# Fitting a nanobody to a viral helix-turn-helix protein

The target was a helix-turn-helix DNA-binding protein from Caudoviricetes, possibly a single domain of it. The site posed a problem of mixed chemistry: aromatic and aliphatic side chains lay beside acidic ones, so a binder had to cover greasy surface without stranding charges. All structures and binding outcomes described here were computed, not measured.

Target sequence: MKEQLAECIRQWMLDNEMTQAEAAVFLETRQPRVNLIVNKKLDTISLGALVSYVELLGFKVKMEITQ

Starting nanobody sequence: QVQLVESGGGLVQPGGSLRLSCVASGFTFSDYADNWFRQAPGKEREFVAGVIWSTGRTYYADSVKGRFTVSRDDAKNTVYLQMNSLKPEDTGVYYCKRIGLPSGGALWGQGTQVTVSS

Residues are numbered sequentially along each chain, not by an antibody scheme. In the starting model, the nanobody's CDR2 met target F26 and E28, while CDR3 reached from target W12 and N16 to L57 and F59. Framework residues contacted target E17, E22 and V25. Each mutant was built on and compared with the current lead, initially the starting nanobody.

## The CDR3 glycines and CDR2

The first substitution, G104S, replaced a CDR3 glycine that grazed target D15 and N16. It was predicted to be deleterious and was dropped. No reliable binding pose emerged, perhaps because the loop needed a backbone shape that glycine adopts more easily than serine.

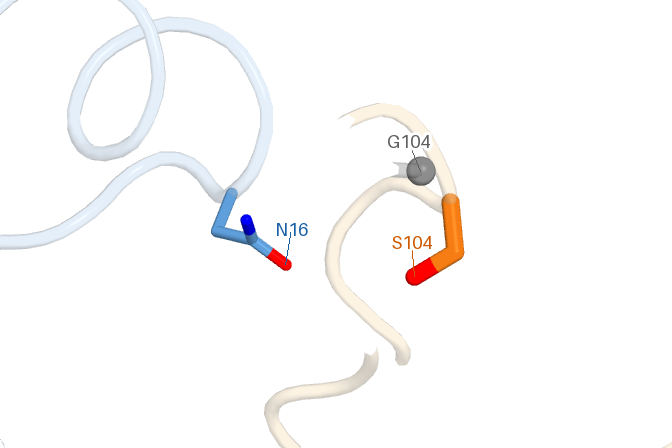
G104S near target N16, with the old side chain in gray, the new one in orange and the target in blue. Here and below, any dashes link polar atoms that lie close in one sampled model; the text goes by what most predictions agree on, which may be fewer bonds.

I52V shortened a CDR2 side chain that rested against target F26. The modelled interaction got much stronger, and this mutant became the current lead. Valine kept the F26 contact. Nearby, binder R57 retained its salt bridge to target E28 but traded packing there for packing on target L56, while binder S103 lost a hydrogen bond to target D15. Removing one carbon may have let CDR2 settle more comfortably around the ring.

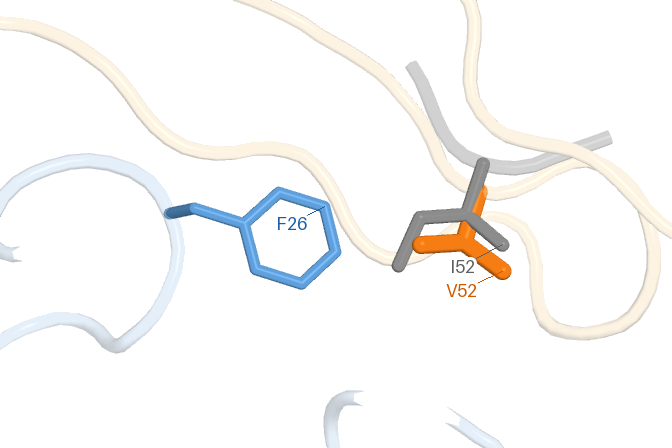
I52V beside target F26.

G105L added a hydrophobic side chain in CDR3, where glycine had brushed target D15 and N16. This mutant was predicted to bind far more weakly and was discarded. Leucine only skimmed D15, and binder W108 lost its hydrogen bond to target E17. A greasy group probably had little to offer this polar, acidic edge.

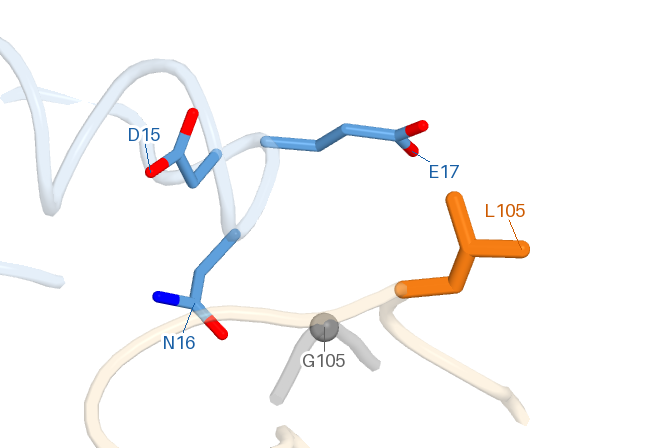
G105L with target D15, N16 and E17.

T55G removed a CDR2 side chain that had no persistent contact with the target. Predicted binding diminished sharply, so threonine stayed. The mutant had no dependable pose, and contacts did not explain the loss, though glycine may have loosened the loop.

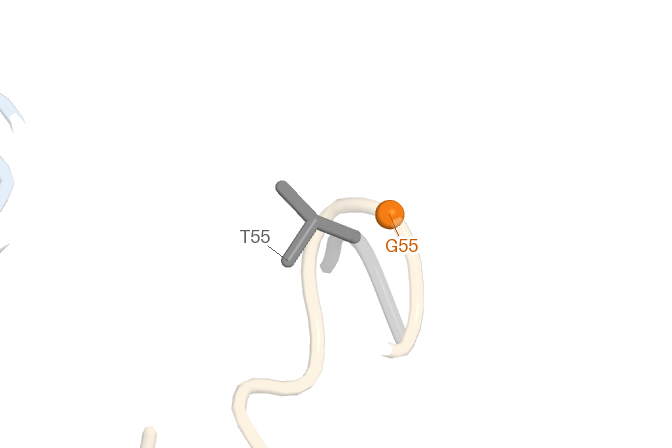
T55G overlaid on the earlier pose, with no target residue close enough to draw.

## The hydrophobic patch and its polar borders

R57Q, I99L and L101A came together. In CDR2, R57 had hydrogen-bonded to the target's F26 backbone, paired with E28 and leaned on L56. In CDR3, I99 had packed against target W12, N16 and F26, and L101 against target F26 and L57. The combination was predicted to be strongly deleterious and was rejected. It gave no trustworthy pose. Lost charge, altered branching or reduced hydrophobic cover could each have been responsible.

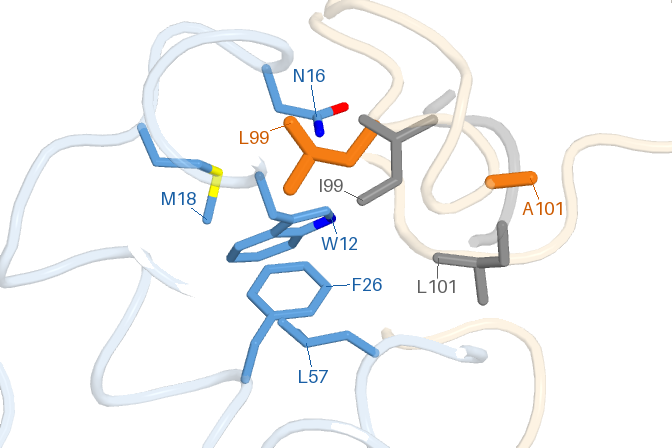
I99L and L101A with target W12, N16, M18, F26 and L57.

P102F exchanged the CDR3 proline lying against target G58 and F59 for an aromatic residue. The modelled interaction got weaker, and proline was retained. Phenylalanine kept both contacts and formed a backbone hydrogen bond with target L57, while binder I99 reached target M18. These gains did not account for the outcome; proline's rigidity may have mattered more.

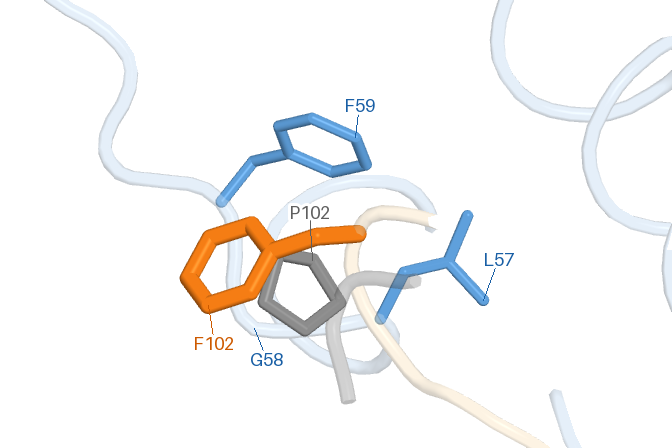
P102F beside target L57, G58 and F59.

The next mutant combined A33K, R57Y and K97F. A33 in CDR1 had grazed target F26, R57 had engaged target F26, E28 and L56, and K97 in CDR3 had hydrogen-bonded to the backbone of target N16 and E17. It was predicted to bind more weakly and was set aside.

The pose shifted. The new K33 packed on target F26 and E28 and formed a salt bridge with the latter, F97 met target M18, and Y57 found no lasting partner. Binder N35 and F37 gained hydrophobic neighbours on the target, but binder R45, F47 and V52 lost their holds on target E22, V25 and F26, respectively. The new contacts apparently did not repay those surrendered.

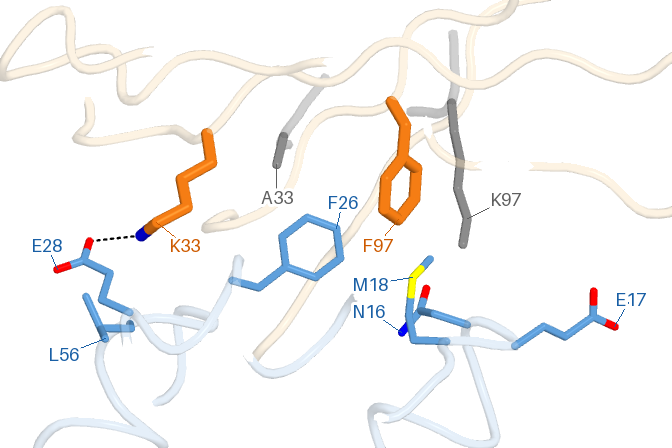
K97F and A33K with target N16, E17, M18, F26, E28 and L56.

Y59F, K97Q and G105D altered a CDR2 tyrosine resting on target F26, the lysine bonded to the target backbone, and the glycine near target D15. Together they were predicted to diminish binding greatly, and none was kept. No convincing pose was found. Removing a positive charge while adding a negative one plausibly clashed with the acidic site, although the lost hydroxyl could also have contributed.

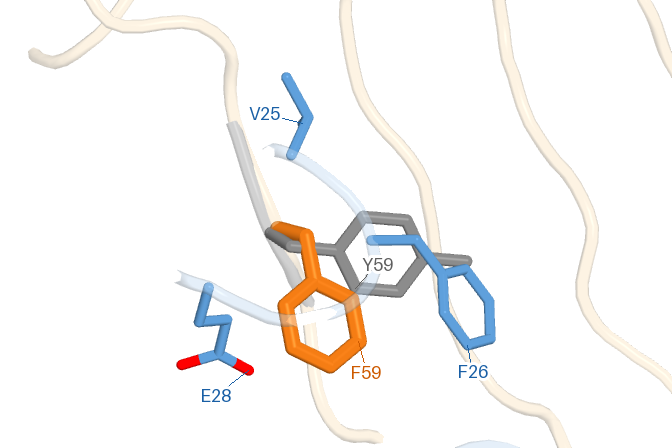
Y59F overlaid on the earlier pose, with target V25, F26 and E28.

I99M, G100D and L101F rewrote consecutive CDR3 positions: I99 and L101 had covered the patch around target F26, and G100 had lightly touched target N16. The modelled interaction became far weaker, leaving the current lead unchanged. The complex could not be placed reliably. Reshaped packing or an acid inserted among hydrophobic contacts might have been the cause.

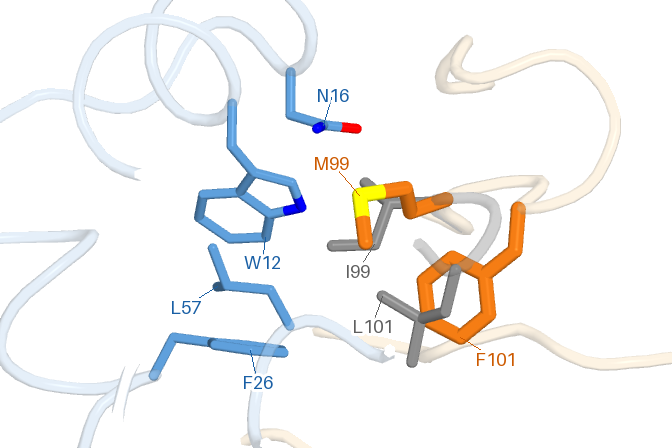
I99M and L101F overlaid on the earlier pose, with target W12, N16, F26 and L57.

## Around target F26

N35S changed a CDR1 residue with no regular target contact. It was joined by V52A and L101F, at positions that both touched target F26, with L101 also meeting target L57. This mutant was predicted to bind much more weakly and went no further. Its pose was unresolved. Shrinking one neighbour of the ring while enlarging another may have spoiled the fit.

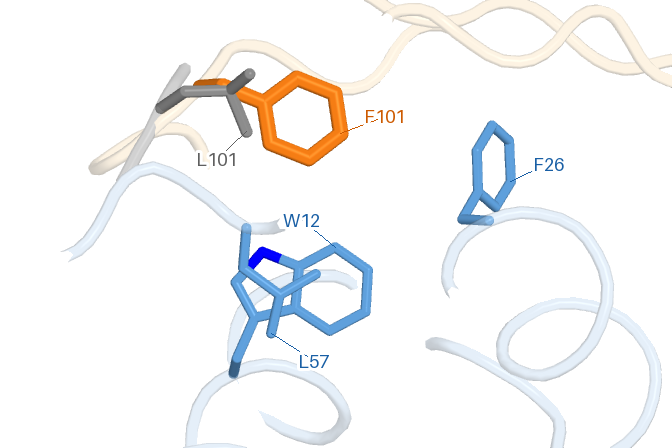
L101F with target W12, F26 and L57.

V52L, R57P and G105P replaced the valine on target F26, the arginine paired with target E28, and the glycine skimming target D15 and N16. The set was predicted to be highly deleterious and was abandoned. No credible pose resulted. Proline cannot reproduce arginine's polar bonds and could have distorted either loop, but no substitution could be blamed individually.

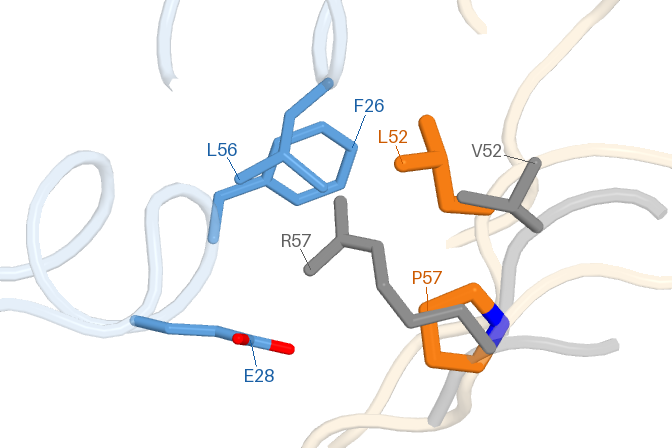
R57P and V52L with target F26, E28 and L56.

V52F, R57K and K97Y enlarged the residue against target F26, swapped the cation at target E28, and replaced the lysine that bonded to the backbone of target N16 and E17. Modelled binding weakened greatly, and the current lead stood. Again the pose was uncertain. Crowding near F26 and disrupted hydrogen bonding were both possible explanations.

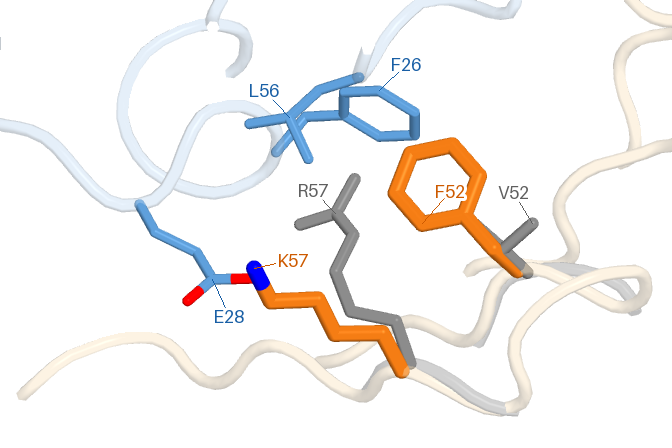
R57K and V52F overlaid on the earlier pose, with target F26, E28 and L56.

I99H alone put a polar ring where isoleucine had packed against target W12, N16 and F26. It was predicted to diminish binding severely and was not adopted. Histidine touched the same residues, which suggested that chemistry mattered as well as proximity: partly burying its nitrogens probably cost more than burying hydrocarbon.

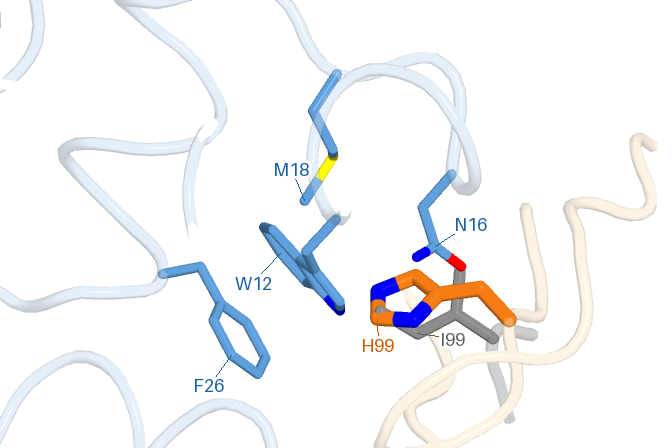
I99H with target W12, N16, M18 and F26.

## The acidic edge and the CDR2 contact

N35Q, S103K and G105R were introduced together. Neither N35 nor S103 had a stable target contact in the current lead, and G105 lay lightly against target D15 and N16. The combination was predicted to boost binding and became the current lead.

The new side chains made only glancing contacts: Q35 with target M18, K103 with target F59, and R105 with target D15 and N16. Binder I99 gained packing on M18, and binder A106 formed a backbone hydrogen bond with D15. Binder R45 lost its salt bridge to target E22, and binder R57 left target L56. Extra positive charge may have suited the acidic surface, though no new salt bridge appeared and no substitution could be credited alone.

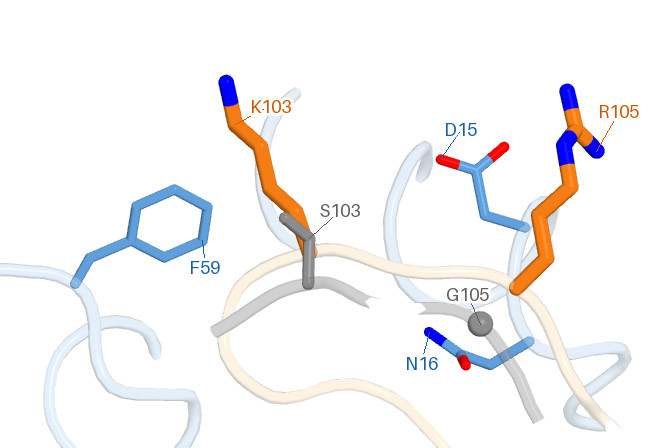
G105R and S103K with target D15, N16 and F59.

A106S added a hydroxyl to the CDR3 alanine that packed on target N16 and E17 and bonded through its backbone to target D15. The mutant was predicted to bind far more weakly, so alanine remained. No reliable pose was obtained. The hydroxyl may have lacked a partner in this close contact, or competed with backbone hydrogen bonding.

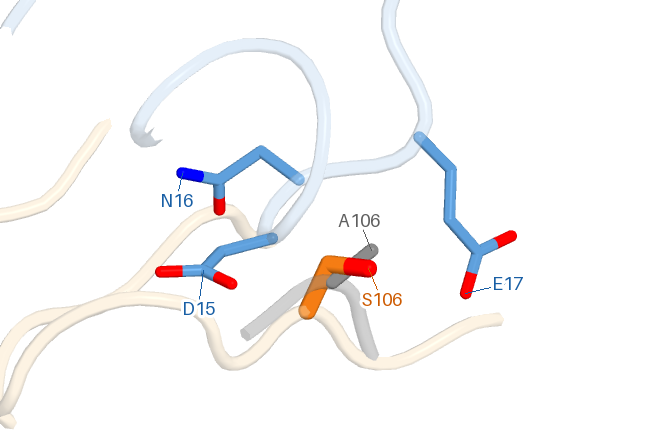
A106S overlaid on the earlier pose, with target D15, N16 and E17.

V52F, now on its own, replaced the valine against target F26. The modelled interaction got much weaker, and valine was kept. The mutant had no well-defined pose. As valine had also outperformed isoleucine, the space beside F26 was probably too tight for another ring.

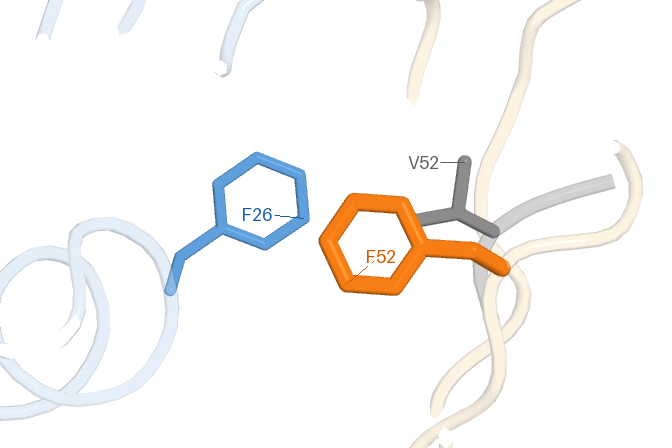
V52F beside target F26.

## What the target asked of a binder

The best design overall carried N35Q, I52V, S103K and G105R. It was predicted to bind much more tightly than the starting nanobody, with a confidently modelled interface.

Final sequence: QVQLVESGGGLVQPGGSLRLSCVASGFTFSDYADQWFRQAPGKEREFVAGVVWSTGRTYYADSVKGRFTVSRDDAKNTVYLQMNSLKPEDTGVYYCKRIGLPKGRALWGQGTQVTVSS

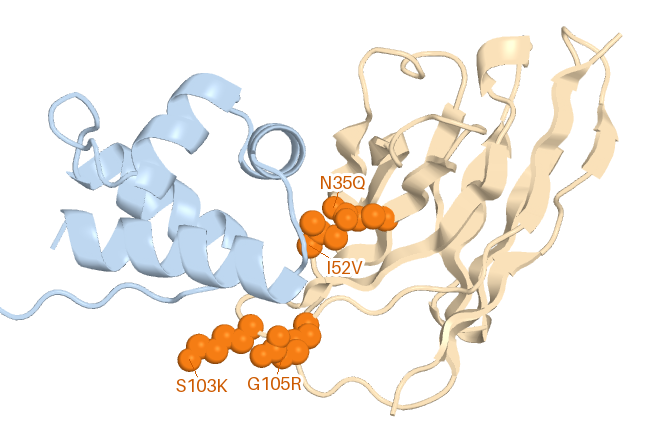
The final complex, with the target in pale blue, the binder in pale orange and side chains that differ from the start as orange spheres.

The predictions favored close hydrophobic packing around target F26 and W12: a small branched side chain at binder 52, isoleucine at 99, and the retained L101 and Y59. Binder P102 covered target G58 and F59, while framework F37, F47 and W108 met target E22, V25 and E17, respectively.

At the polar borders, the favored designs kept binder R57 for target E28 and the F26 backbone, and K97 for the target's N16 and E17 backbone. Like Y59, G100 and L101, however, these were only ever changed in combinations. Binder G100, G104 and A106 supplied backbone hydrogen bonds around target W12, D15 and N16, and cations at 103 and 105 were favored in company with Q35.

The predictions argued against phenylalanine at binder 52 or 102, histidine at 99, leucine at 105, serine at 104 or 106, and glycine at 55. Added acids in CDR3 were also suspect, though never tested alone.